Nanobody variants against copper resistance protein C

The nanobody covers a patch of copper resistance protein C from Pseudomonas syringae pv. tomato that is made of several beta strands, a short helical turn and neighboring loops. All structures and binding effects here come from a prediction model, and none from experiment.

Target sequence: HPKLVSSTPAEGSEGAAPAKIELHFSENLVTQFSGAKLVMTAMPGMEHSPMAVKAAVSGGGDPKTMVITPASPLTAGTYKVDWRAVSSDTHPITGSVTFKVK

Starting nanobody: AVQLQASGGGFVQPGGSLRLSCAASGFTFSDYKMGWFRQAPGKEREFVSYINTSGSTTYYEDSVKGRFTISRDNSKNTVYLQMNSLRAEDTATYYCAASEITDDIEHMKLYWGQGTQVTVSS

A model of the two together, with the target as the first chain:
């Protein structure tokens, strides 16, 4: 089963707005059946319902990497990436990564 | 209940052709993207090909590109894999897969059918 090994930004991190978000998995992904969604869950000083953030999802050249590229620079706030990873073993695994942008 | 049944496998000589079919029931077929996977004896299952819900976008792994063609007929709830210029390396059990198009990524389901055997040997 695919497992999330690491991400940039890391889970729970706070930092500058990333140009791209990378998810690194333990196994090669079948990208056509894998995916991710980026949402904003808080602005500075105010949590809110998840708001979809326009982003493109692609492979990272490395078949174990999923790349999420926001359509516009991310503003300060709390973000969550909801992801689904499918490998050739056919067992989909889901999860999320949360990070903050100053 | 969702059912996917692959068929059309058989014995063929190198350079030959086969057409696989995968009949689907138990869901609205036109809402599902489809794919083919294969597994040779003693090897890991590998991805072969993909087709989107309408049939307008396809993808092939390099090892089959130019030789295999995926297609679908949504009126018959069936996806196909036309396999031309077959090689011994194509010998495997072939499986079809279906995944619903949804923006609820956490609850998207992936369904598998029973496989059909393809044997390429002289």
């Amino acid at each position: 089963h695919p497992k999330l090994v690491s991400s940039t930004p890391a889970e729970g991190s706070e930092g500058a707005a990333p140009a791209k978000i990378e998810l690194h998995f333990s196994e090669n992904l079948v990208t056509q059946f894998s995916g991710a969604k980026l949402v904003m869950t808080a602005m500075p000083g105010m949590e809110h319902s998840p708001m979809a953030v326009k982003a493109a999802v692609s492979g990272g050249g490395d078949p174990k990497t999923m790349v999420i590229t926001p359509a516009s620079p991310l503003t300060a706030g709390t973000y969550k990436v909801d992801w689904r990873a499918v490998s050739s073993d056919t067992h989909p695994i889901t999860g999320s990564v949360t990070f903050k942008v100053k | 209940a969702v059912q996917l049944q692959a068929s059309g496998g058989g014995f063929v000589q190198p350079g030959g052709s086969l057409r696989l079919s995968c009949a689907a029931s138990g869901f609205t077929f036109s809402d599902y993207k489809m794919g083919w996977f294969r597994q040779a004896p003693g090897k890991e299952r590998e991805f072969v090909s993909y087709i989107n819900t309408s049939g307008s976008t396809t993808y092939y792994e390099d090892s089959v590109k130019g030789r295999f063609t995926i297609s679908r007929d949504n009126s018959k709830n069936t996806v196909y894999l036309q396999m031309n210029s077959l090689r011994a390396e194509d010998t495997a059990t072939y499986y079809c897969a279906a995944s619903e198009i949804t923006d609820d990524i956490e609850h998207m389901k992936l369904y598998w059918g029973q496989g059909t055997q393809v044997t390429v040997s002289s």

Numbering runs sequentially along each chain and follows no antibody scheme. Every substitution is in the binder, and each candidate is compared with the parent, meaning the best design so far.

The first candidate combines S99L and I105R in CDR3. The starting design has no reliable docking geometry, so neither old residue has assignable contacts. The pair is computed to be unfavorable and is dropped. Placement remains uncertain, leaving no structural explanation.

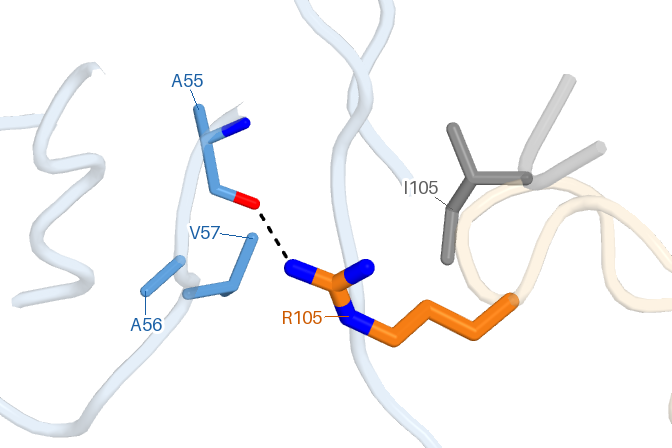
I105R near target A55, A56 and V57, with the old binder laid onto the new pose, the old side chain gray, the new one orange and target residues blue. Only one of the repeated predictions is pictured each time, with dashes for its possible hydrogen bonds; the text follows the consensus of the predictions, so the two can differ.

M108Q changes another CDR3 residue whose contacts are unknown. It is computed to be favorable and becomes the parent. The binder now takes a defined position, with Q108 lying against target R84 and hydrogen bonding to it. An amide probably suits this arginine better than methionine does, since its oxygen is a good acceptor.

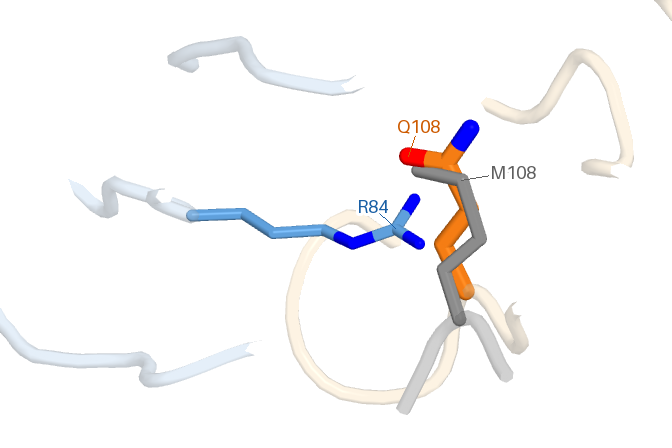
M108Q beside target R84.

S99D replaces a serine that rests on target F33 and hydrogen bonds to target R84. The prediction is favorable, and the substitution is kept. D99 retains the F33 contact and forms a salt bridge with R84, which likely outweighs the loss of the hydrogen bond from binder Q108. The backbone of binder D103 also gains a hydrogen bond to target K37.

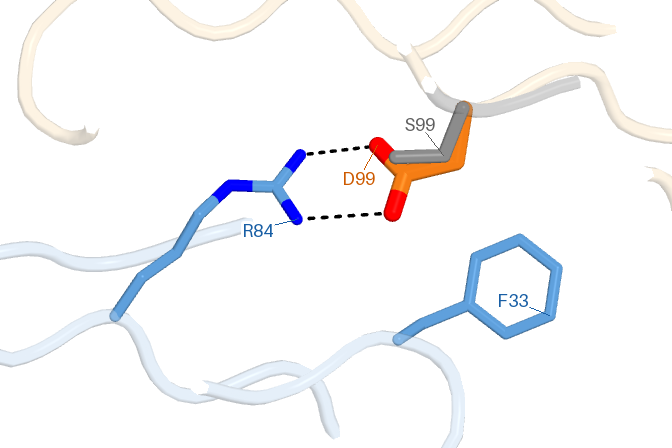
S99D with target F33 and R84.

Next, I105V and E106L come together in CDR3. I105 lies against target A36, W83 and R84, while E106 only grazes target T94. The computed effect is neutral, so the parent stays. V105 meets target G35, A36 and D82, and L106 meets target D82 and T94. Losses elsewhere, including the hydrogen bond to target K37, may offset the new packing.

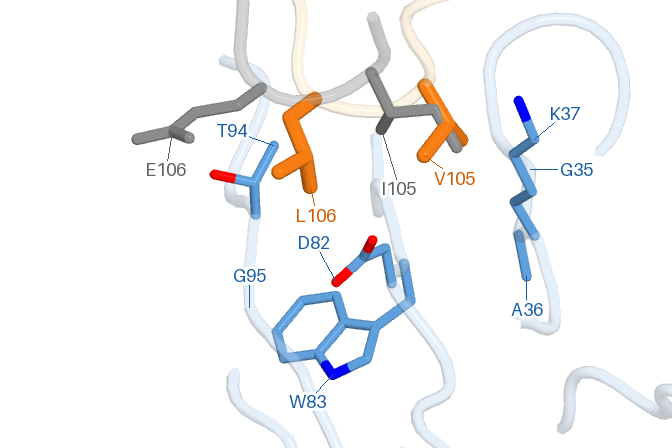
I105V and E106L among target G35, A36, D82, W83 and T94.

I105V alone trims the same isoleucine by one carbon. It makes little predicted difference and is not kept. Valine touches target A36, D82 and W83, but binder E106 now sits close to target D82, and repulsion between those acids could cancel any benefit.

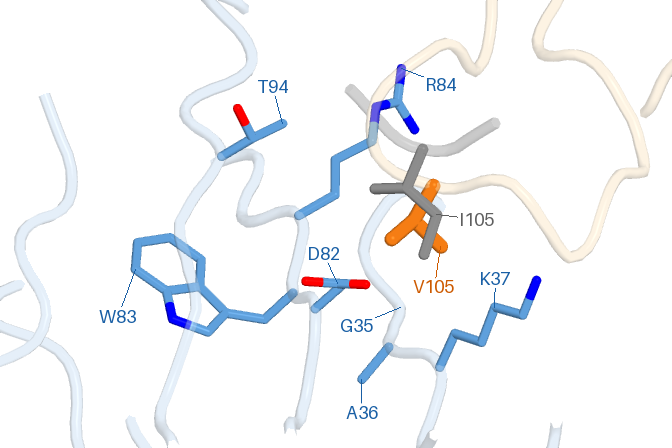
I105V near target A36, D82, W83 and R84.

Q108D and L110Q alter two CDR3 residues, the glutamine against target R84 and a leucine contacting target F33 and P92. This candidate is computed to be strongly unfavorable and is discarded. The binder can no longer be placed reliably. Losing a hydrophobic contact with two rings is a plausible cause, but the two substitutions cannot be judged separately.

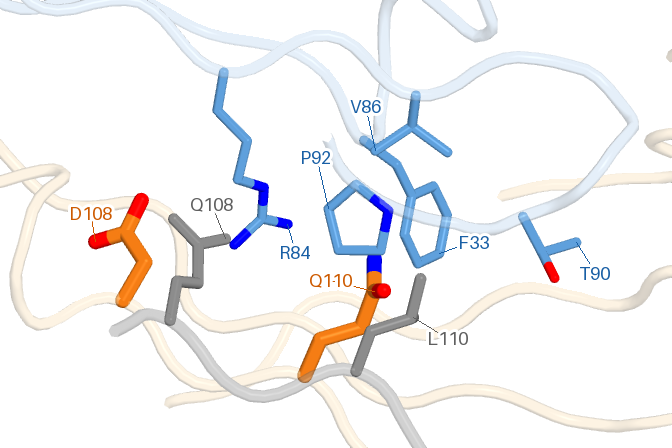
Q108D and L110Q with target F33, R84 and P92.

Another CDR3 pair is I101V and E106L. I101 has no consistent target contact, and E106 brushes target T94. The result is computed to be slightly favorable, and both substitutions enter the parent. V101 still has no steady partner, whereas L106 settles against target D82 and T94. Removing an acid near D82 may help, though neither change is isolated.

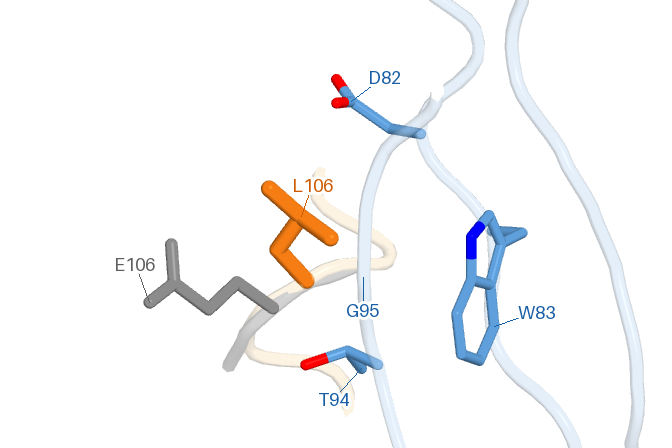
E106L near target D82, W83, T94 and G95.

D99W puts tryptophan in place of the aspartate that touches target F33 and pairs with target R84. The model finds it strongly unfavorable, so D99 stays. No dependable binding geometry remains. Tryptophan cannot make the salt bridge and is probably too bulky for a spot that accommodates serine or aspartate.

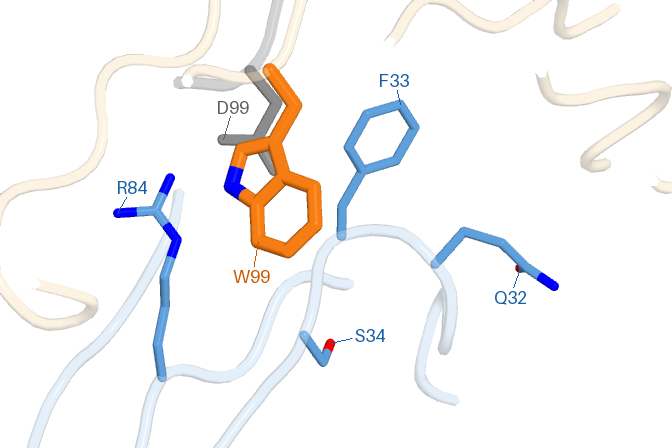
D99W with target Q32, F33, S34 and R84.

In CDR1, K33V replaces a lysine that hydrogen bonds to the backbone of target Q32. It is computed to be unfavorable and is set aside. Valine makes no lasting contact, binder Y50 and Y59 lose target Q32, and binder F47 loses target V30. The long lysine may help hold this side of the interface together.

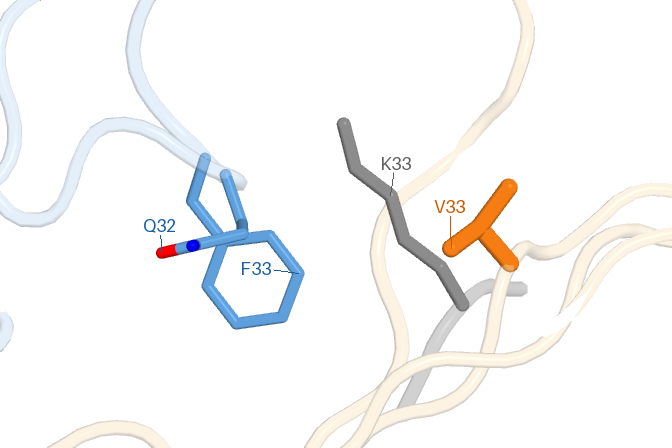
K33V near target Q32 and F33.

D99T again changes the residue on target F33 that forms the salt bridge to target R84. The computed outcome is unfavorable, and the parent is retained. Threonine keeps the F33 contact but offers R84 only a hydrogen bond, as serine did. Both neutral hydroxyl residues trail aspartate, which suggests that charge matters as well as size.

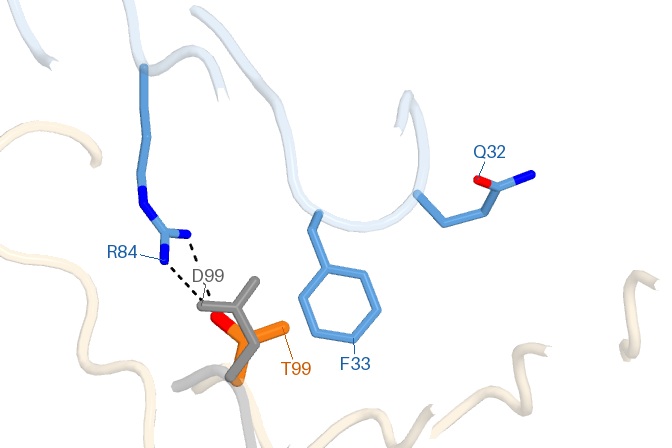
D99T beside target Q32, F33 and R84.

Y50N replaces a CDR2 tyrosine that leans on target Q32. Predicted binding is about the same, and Y50 stays. Asparagine hardly reaches Q32, and some neighboring packing disappears, while binder E44 gains a hydrogen bond to target S88. Either the ring contributes little or the new contact compensates.

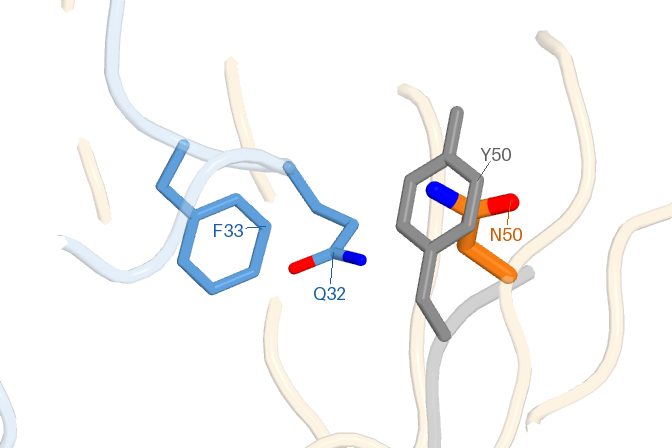
Y50N with target Q32 and F33.

I105D introduces an acid where the current parent contacts target A36, D82 and W83. It is computed to be neutral and is not adopted. D105 has no stable target contact, but hydrogen bonds appear from binder R45 to target T90 and from the backbone of binder D104 to target K37. These may make up for the lost packing.

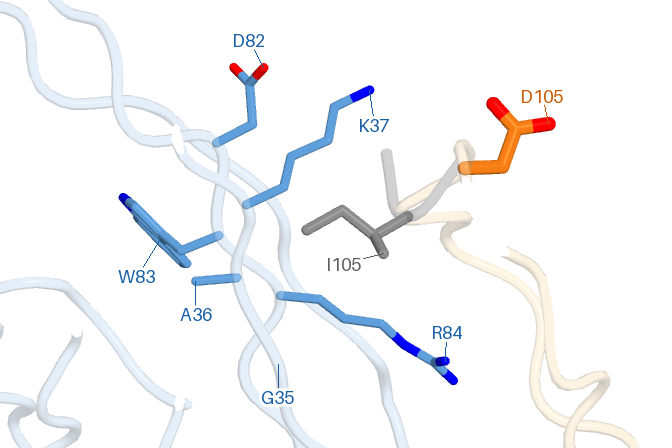
I105D near target A36, K37, D82 and W83.

L106N swaps the leucine on target D82 and T94 for a polar residue of similar size. The prediction barely moves, and leucine remains. Asparagine only skims both partners, so close packing at this position seems to matter little.

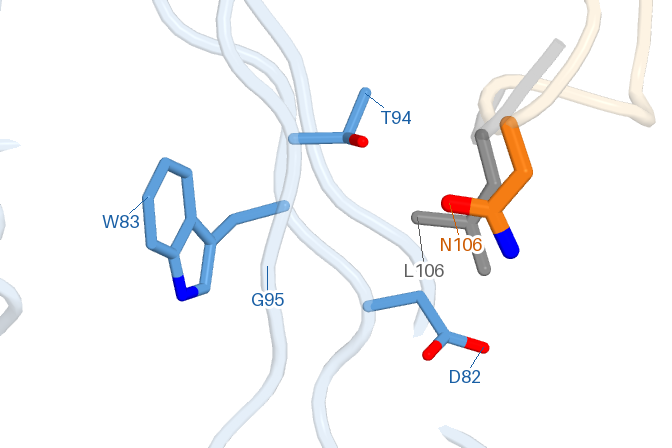
L106N beside target D82, W83, T94 and G95.

L106T and K109Y change that same leucine and a CDR3 lysine in marginal contact with target R84. Together they are computed to be neutral, leaving the parent in place. T106 grazes target T94, and Y109 engages R84 just as lightly as lysine did. Both positions appear tolerant.

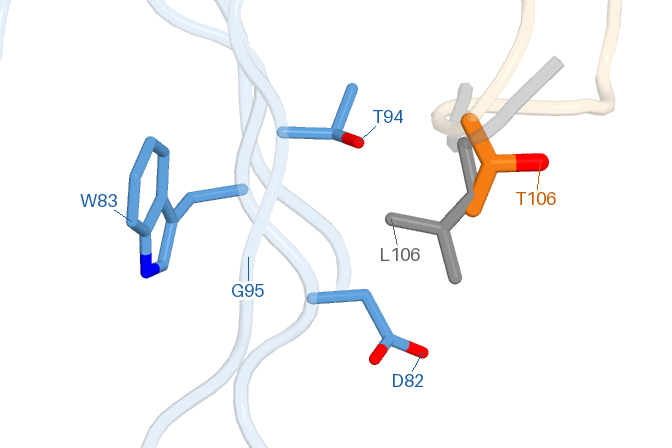
L106T with target D82, W83, T94 and G95.

I105V is now made in the parent carrying V101 and L106, where isoleucine contacts target A36, D82 and W83. Here it is computed to be favorable and is kept. Valine touches the same residues, so the contacts do not explain the gain. Binder E106 is no longer there to approach target D82, but that cannot be the whole story, because I105V with E106L was neutral earlier. That candidate differs from this one only at position 101, hinting at an indirect effect on the loop or at variability in the prediction.

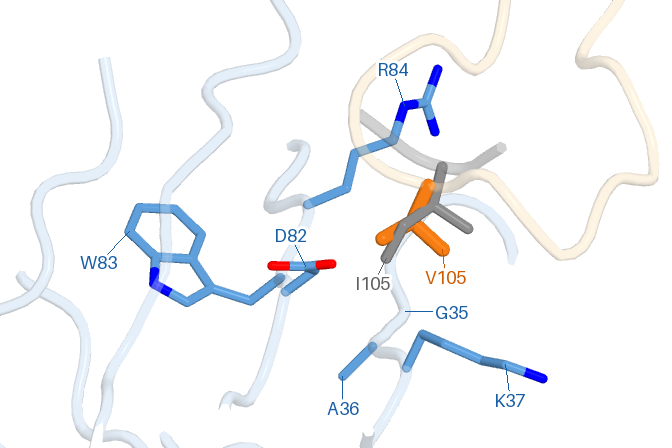
I105V among target G35, A36, D82, W83 and R84.

This last candidate is the best overall, carrying S99D, I101V, I105V, E106L and M108Q. It is computed to be far more favorable than the start, with moderate confidence in its modelled interface.

Final nanobody: AVQLQASGGGFVQPGGSLRLSCAASGFTFSDYKMGWFRQAPGKEREFVSYINTSGSTTYYEDSVKGRFTISRDNSKNTVYLQMNSLRAEDTATYYCAADEVTDDVLHQKLYWGQGTQVTVSS

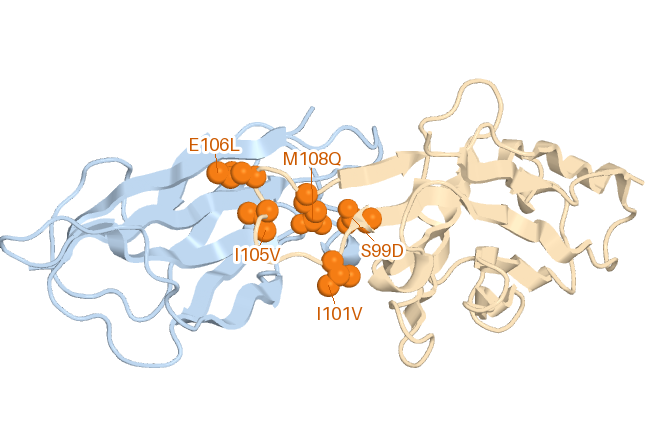
The whole final complex, with the target pale blue, the binder pale orange and side chains that differ from the start as orange spheres.

The predictions favor a binder organized around target R84 and F33. R84 is best served by a compact acid at binder position 99, with glutamine alongside at 108. F33 is surrounded by binder F37, A97, D99 and L110. Lysine is preferred over valine at binder position 33, where it reaches the backbone of target Q32. The framework extends the interface, with binder F37 and F47 on target V30, and binder R45 and W112 on target T90.

Over the strands, the predictions favor valine at binder position 105 in the company of V101 and L106, although 105 and 106 both tolerate polar residues, as does 50. The changes they advise against are a bulky or uncharged residue at 99, loss of the lysine at 33, and the pairs S99L with I105R and Q108D with L110Q.